Student: The target is an Arm DNA-binding domain-containing protein from Allomuricauda: MQKNNRLTINFFTRKHKVQSENLIIYCRITIDGERTDFSINREIKTNLWDNNRKMGKGFSSYVISLNKYLDQIYTGLHEAHRLMMAEEKLITPLSIKARFFGEDEGGKTLKQLIAYHNGTMHTSLRPGTRKNYHNT

The starting minibinder is: NDDDDDEDAEEELAKLAGSSKSVSELKMAFGVAKHRARQRIRRIAAASGASDEAAERKIEESLSKLRRIFEEALKDLEEQQQ

Folding the sequences together gives this model.
């Protein structure tokens, strides 16, 4: 059973390659020093991004909608983490990301991943490597 | 809350799926839609005094519908790119 995982979710920006006035917004998931990044598929003008608060500035409809979207991603990733803890699944930045995107909802439990790891690196594709494992 | 919180997540995902231009956009829409549906159902269950088990059943039903919408849209998008 995993111990207390320290989950951190941060939004950050990078300059757009073509439209230099625009920033592309990314999300970073960090757990116990491991991290993964992904684009949230939103942009914001540089002068509308509050880099200290990691959110959009002002009260335009776009900024309000963007900040609501950021909050939904933030709370959705925390929800994924909480649910996976309760289901005793392996908690990594990649597994939380996969849960949020629905890429693991038929995926493995922590028990299944431990059994896989103890058996071989690629047991699902290697006939004959699955002999006599205990712990199903 | 605001008027957007009352929108059916299934209808919203279907609209976004029809306009999505990339797998990345579609995956984000699905993730957000799942979260919004779970939150809405929990709010309604708390207000009505429904049991946790009843709330979880409604959540599972909603997520199954969202997944079907997502998977159909993903298939359409991937076929469009052949």
């Amino acid at each position: 059973m995993q111990k207390n995982n320290r989950l951190t979710i941060n939004f950050f920006t990078r300059k757009h390659k073509v439209q230099s006035e625009n920033l592309i917004i990314y999300c970073r998931i960090t757990i116990d020093g491991e991290r993964t990044d992904f684009s949230i598929n939103r942009e914001i003008k540089t002068n509308l991004w509050d880099n200290n608060r990691k959110m959009g500035k002002g009260f335009s409809s776009y900024v309000i909608s963007l900040n609501k979207y950021l909050d939904q991603i933030y709370t959705g990733l925390h929800e994924a983490h909480r649910l996976m803890m309760a289901e005793e699944k392996l908690i990594t930045p990649l597994s939380i990301k996969a849960r949020f995107f629905g890429e693991d909802e038929g995926g493995k439990t922590l028990k299944q991943l431990i059994a896989y790891h103890n058996g071989t690196m690629h047991t699902s594709l290697r006939p004959g490597t699955r002999k006599n494992y205990h712990n199903t | 809350n605001d008027d957007d919180d009352d929108e059916d997540a299934e209808e919203e995902l279907a609209k976004l799926a029809g306009s999505s231009k990339s797998v990345s956009e579609l995956k984000m829409a699905f993730g957000v839609a799942k979260h919004r549906a779970r939150q809405r159902i929990r709010r309604i269950a708390a207000a009505s005094g429904a049991s946790d088990e009843a709330a979880e059943r409604k959540i599972e039903e909603s997520l199954s519908k969202l997944r079907r919408i997502f998977e159909e849209a993903l298939k359409d998008l991937e076929e469009q790119q052949q």

How does it sit?

Tutor: Its second helix lies across the target, with Met28 among hydrophobic side chains and basic residues meeting the target's Glu79, Glu103 and Glu105. All structures and binding effects here are computed estimates that only experiments could confirm.

Student: If K27S and H35L went into the binder, would the complex be more or less stable?

Tutor: Lys27 rests on the target's Phe101 and pairs with Glu103, while His35 hydrogen-bonds to Thr75 and Glu79. The prediction is far less stable. No reliable pose emerges, and the two edits' effects cannot be separated.

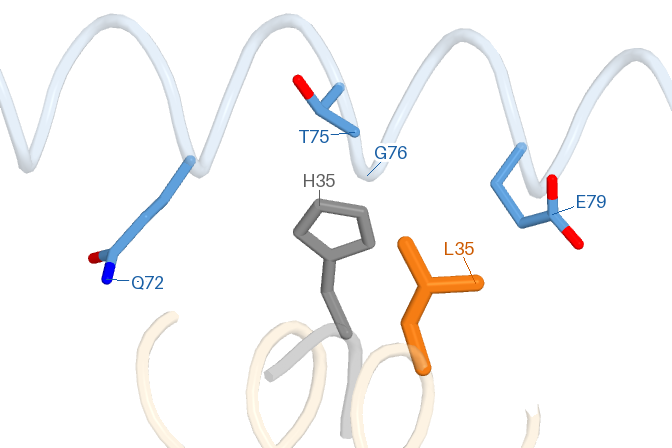
H35L beside the target's Gln72, Thr75, Gly76 and Glu79, with the old side chain gray, the new orange and target residues blue. Throughout, dashed lines are the polar contacts of just the one model drawn; only those that persist from model to model count as bonds in the text.

Student: Would K27E alone lose grip?

Tutor: It reverses the charge facing the target's Glu103. Yes, the predicted grip loosens greatly. The placement becomes uncertain, plausibly because repulsion replaces a salt bridge.

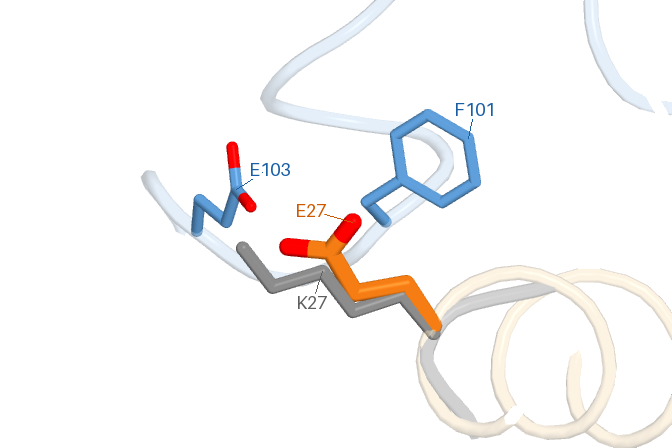
K27E overlaid on the earlier pose, near the target's Phe101 and Glu103.

Student: Is the binder worse after D5L and R67P?

Tutor: Asp5 has no lasting contact; Arg67, in the third helix, bonds to the target's Gly102 backbone and Glu105. Yes, far worse in the model. Neither new residue engages, and the binder shifts toward the target's Leu110 and Ile114. Proline may distort the helix, though it is not tested alone.

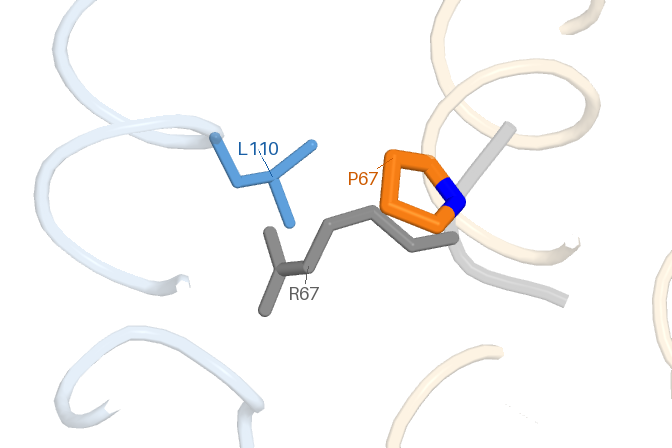
R67P with the target's Leu110.

Student: Do M28Y and R67S push affinity up or down?

Tutor: Besides Arg67, this replaces Met28, which nestles among the target's Phe38, Ile40, Tyr69, Ile73, Phe100 and Phe101. Predicted affinity goes far down, with no dependable pose. Tyrosine may be too bulky, or serine too short to reach Glu105.

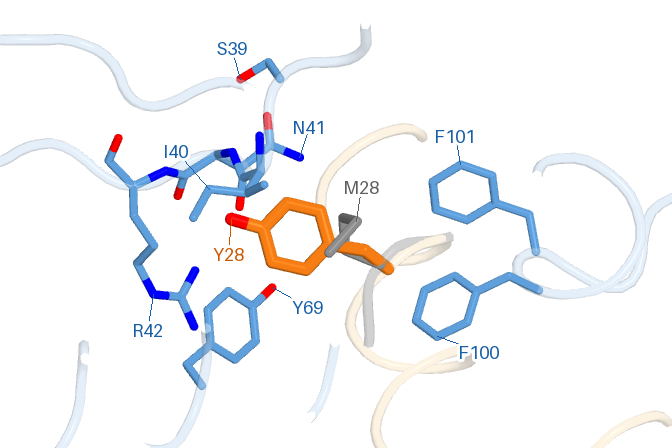
M28Y overlaid on the earlier pose, near the target's Ile40, Tyr69, Phe100 and Phe101.

Student: Would D2Q with R67N make the complex more or less stable?

Tutor: Asp2 pairs with the target's Lys68, and Arg67 with Glu105. Much less stable, the model says. It finds no convincing pose, and losing either charge could be responsible.

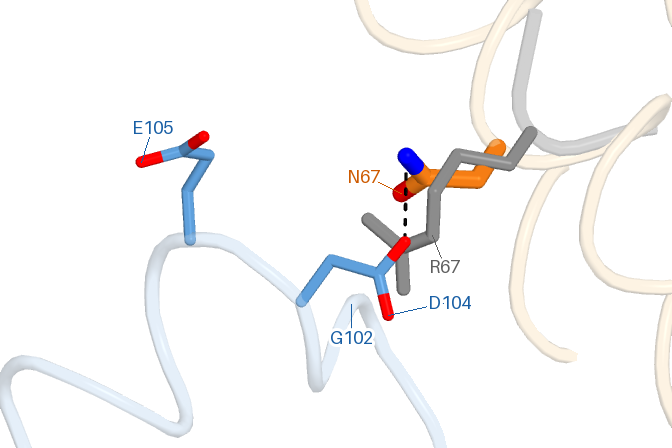
R67N near the target's Gly102, Asp104 and Glu105.

Student: Would Q39I loosen the grip?

Tutor: Gln39 only grazes the target's Glu79. Yes, the computed grip is far looser. Isoleucine finds no steady partner, and the binder's His35 and Arg38 lose contacts with Glu79. Perhaps branching close to the backbone disturbs this stretch of helix.

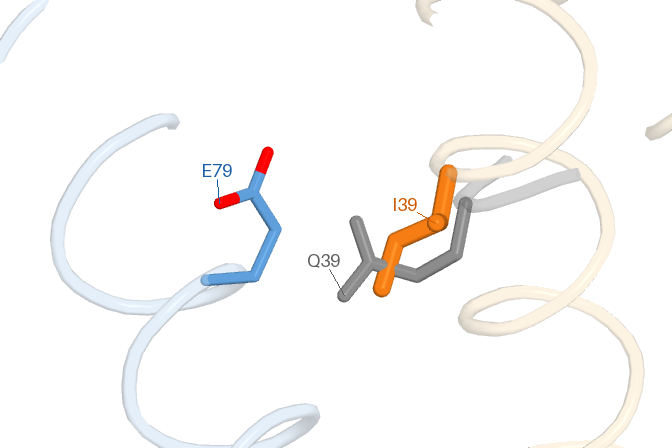
Q39I near the target's Glu79.

Student: Is the D4W variant a worse binder than the incumbent?

Tutor: Asp4, in the first helix, brushes the target's Lys68. Yes, it is predicted to bind worse. Tryptophan makes no lasting contact. Losing a weak charge attraction might matter, but the contacts explain little.

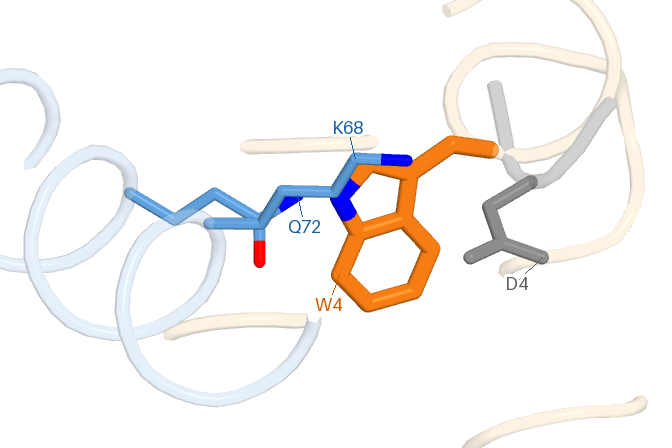
D4W near the target's Lys68 and Gln72.

Student: Which way do K34D and R38H move affinity?

Tutor: Lys34 bonds to the target's Arg99 and Phe100 backbone and pairs with Glu105; Arg38 touches Leu83 and pairs with Glu79. Sharply down, by prediction. No trustworthy pose remains, possibly because two positive charges facing acidic residues go at once.

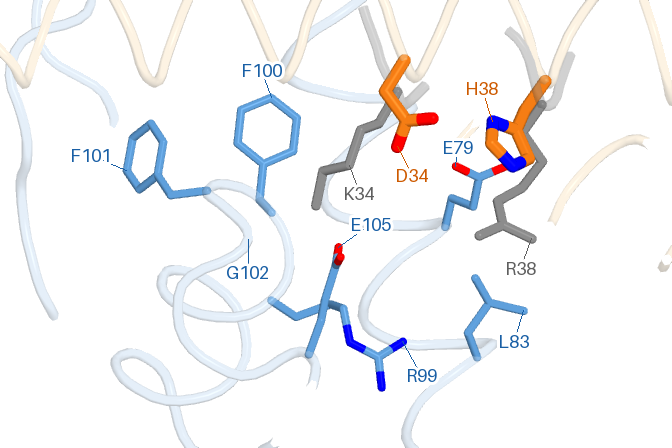
K34D and R38H overlaid on the earlier pose, near the target's Glu79, Leu83, Arg99, Phe100 and Glu105.

Student: Is the complex more or less stable with R36E?

Tutor: Arg36 leans on the target's Gln72. The complex is expected to be less stable. Glutamate keeps that contact, but the binder's Lys34 loses its salt bridge to Glu105. Extra negative charge may suit this acidic surface poorly.

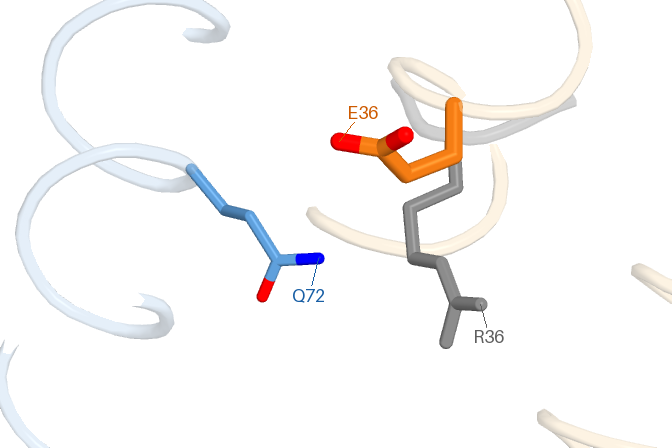
R36E beside the target's Gln72.

Student: Would E25H cost the binder its grip?

Tutor: Glu25 lies against the target's Asn41. Yes, the modelled grip slackens greatly. Histidine still touches Asn41, but the pose moves and the same Lys34 salt bridge goes. These changes hardly explain so large a drop.

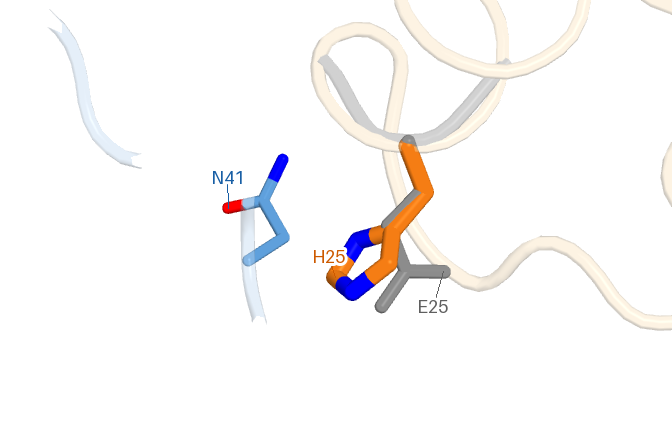
E25H beside the target's Asn41.

Student: Does the binder do worse with S22D and H35A?

Tutor: Ser22 is a loop residue with no steady contact, while His35 lies across the target's Gln72, Thr75, Gly76 and Glu79. No, it is predicted to bind better, and becomes the incumbent. Asp22 stays unengaged, and Ala35 touches only Gln72. The binder shifts and its Gln39 bonds to Thr75, though some Asn41 contacts and the Lys34 salt bridge go. A small side chain may let the helix settle, but neither edit is isolated.

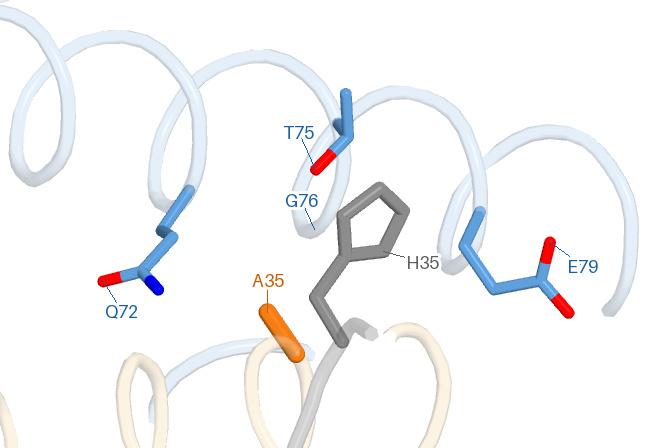
H35A beside the target's Gln72, Thr75, Gly76 and Glu79.

Student: On that new incumbent, does K34R send affinity up or down?

Tutor: Lys34 bonds to the target's Arg99 and Phe100 backbone. Neither direction, the prediction suggests, so lysine stays. Arginine keeps the Arg99 bond and touches Gly102, while gains and losses elsewhere seem to cancel.

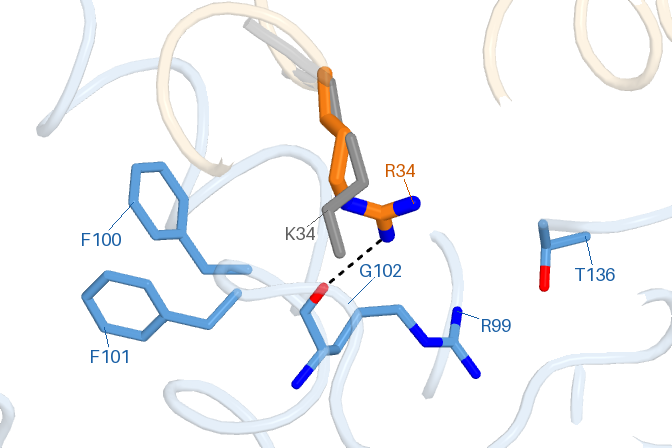
K34R near the target's Arg99, Phe100, Phe101 and Gly102.

Student: Would R38D with Q39M raise or lower stability?

Tutor: Arg38 pairs with the target's Glu79, and Gln39 bonds to Thr75. Computed stability is about equal, so neither is kept. Asp38 sits near the like-charged Glu79, while Met39 lies against Gln72 and Thr75. That packing may offset the lost salt bridge.

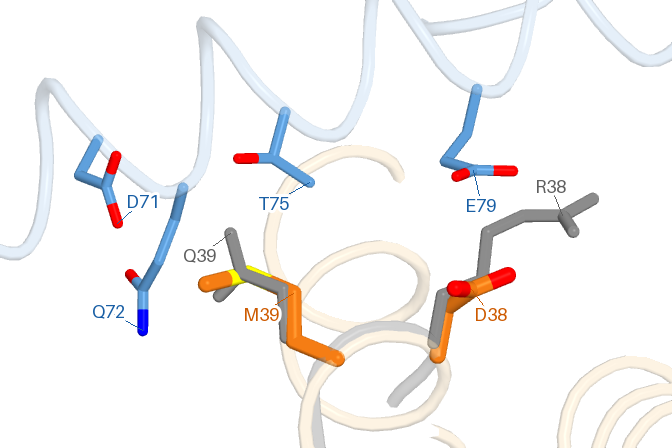
Q39M and R38D near the target's Asp71, Gln72, Thr75 and Glu79.

Student: Would K27Y with R38D lose grip?

Tutor: Lys27 and Arg38 form salt bridges to the target's Glu103 and Glu79. Yes, the predicted grip is far weaker, and the pose is unresolved. Since Asp38 is tolerated beside Met39, suspicion falls on losing Lys27, though Met39 is absent here.

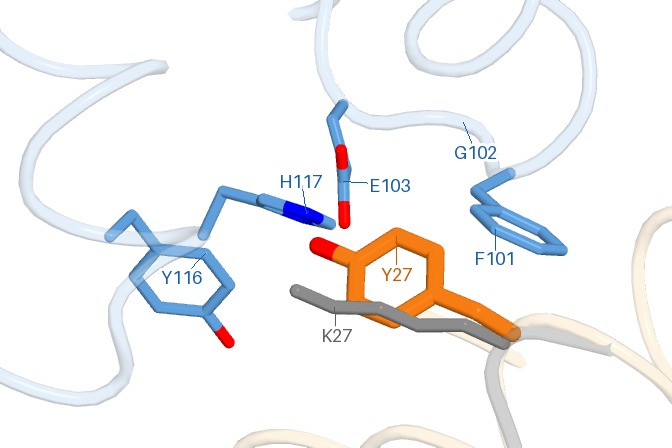
K27Y overlaid on the earlier pose, near the target's Phe101, Gly102 and Glu103.

Student: Is the binder worse after M28L?

Tutor: Met28 touches the target's Phe38, Ile40, Ile73, Phe100 and Phe101. No, modelled binding is better, making this the incumbent. Leucine contacts only Ile40, but the pose shifts and the binder's Val32 reaches Ile73. A shorter hydrophobic side chain may seat the helix more comfortably.

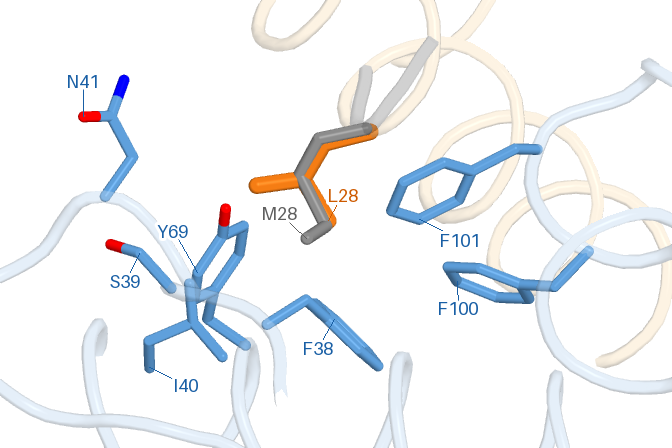
M28L near the target's Phe38, Ile40, Tyr69, Phe100 and Phe101.

Student: Do E25L and Q39L take affinity up or down from there?

Tutor: Glu25 skims the target's Asn41, and Gln39 now bonds to Asp71 and Thr75. Predicted affinity holds about level, so the incumbent stands. The leucines rest on Asn41 and Thr75, apparently trading hydrogen bonds for comparable packing.

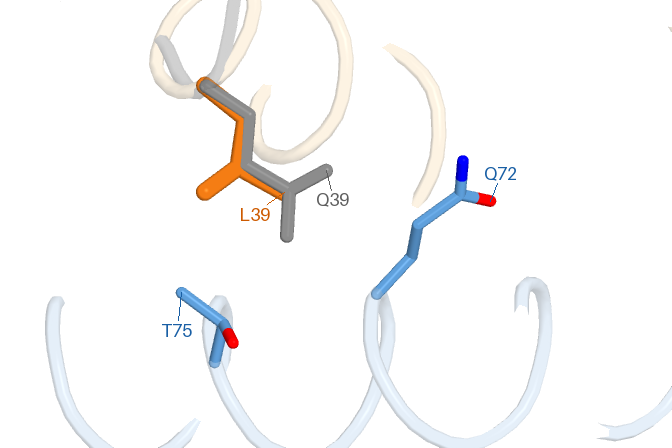
Q39L near the target's Gln72 and Thr75.

Student: With Leu28 present, would K34R change stability?

Tutor: Lys34 now bonds just to the target's Arg99 backbone. The complex is expected to be about equally stable, and lysine remains. Arginine again keeps that bond and adds Gly102, suggesting either long basic residue serves.

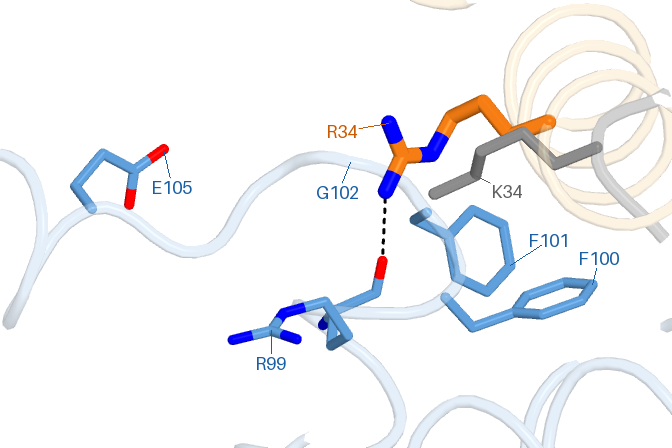
K34R near the target's Arg99, Phe100, Gly102 and Glu105.

Student: Would K27R and V32I weaken the grip?

Tutor: Lys27 meets the target's Phe101 and Glu103; Val32 meets Tyr69, Gln72 and Ile73. Yes, by a lot in the model. Both replacements keep those partners, but the pose shifts and the binder's Ala35, Arg38 and Gln39 lose contacts. Added bulk at either position may lever the helix away.

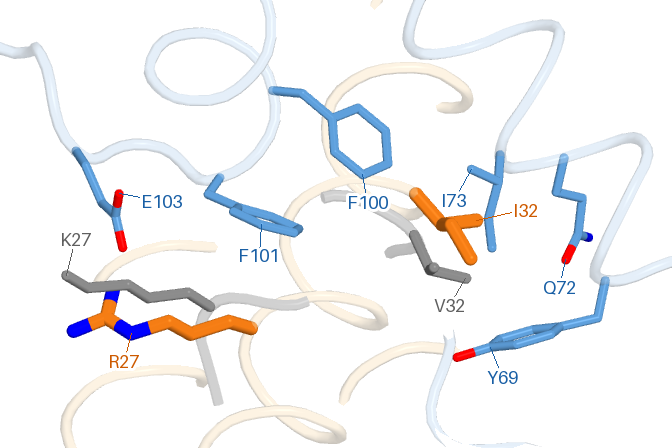
V32I and K27R near the target's Tyr69, Gln72, Ile73, Phe101 and Glu103.

Student: Is the binder worse than the incumbent after R38E?

Tutor: Arg38 rests on the target's Glu79 and pairs with it. Yes, predicted binding is worse. Glu38 has no steady contact and the binder shifts. Repulsion seems likely, this time without Met39 to compensate.

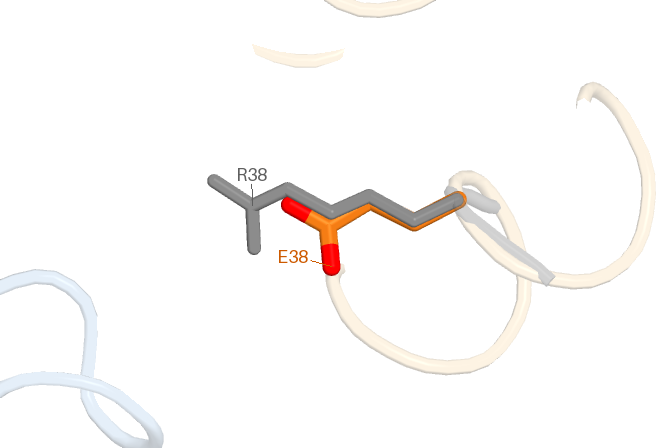
R38E, with no target residue close enough to draw.

Student: Which design is best overall?

Tutor: The one carrying S22D, M28L and H35A, predicted to bind far better than the start, in a confident pose: NDDDDDEDAEEELAKLAGSSKDVSELKLAFGVAKARARQRIRRIAAASGASDEAAERKIEESLSKLRRIFEEALKDLEEQQQ

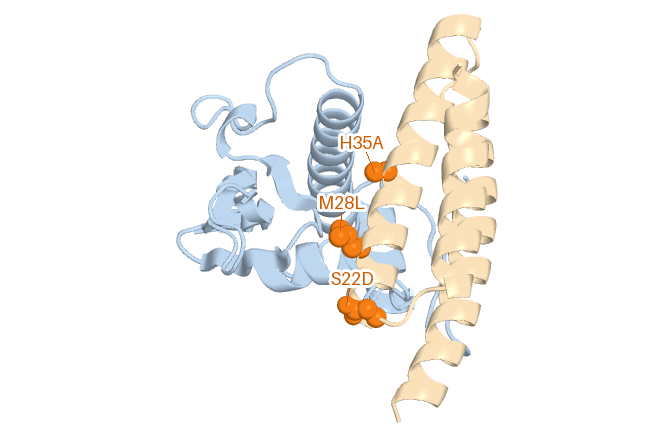
The final complex, with the target pale blue, the binder pale orange and the changed side chains as orange spheres.

Student: So what does this target want?

Tutor: The predictions favor a helix with modest side chains at its center: Leu28 against the target's Ile40, Val32 against Tyr69, Gln72 and Ile73, and Ala35, which arrives together with Asp22, against Gln72.

Around these they favor positive charge: Lys27 for the target's Glu103, Arg38 and Arg42 for Glu79, and Arg67 for Glu105, although Arg67 is only ever edited in pairs. Binder position 34 takes lysine or arginine to reach the Arg99 backbone. Gln39 bonds to the target's Asp71 and Thr75, with methionine or leucine tolerated in paired edits.

They disfavor glutamate at binder positions 27, 36 and 38 and, on the starting design, Trp4, His25 and Ile39. Paired edits also caution against extra bulk at 27, 28 or 32, and against proline in the third helix.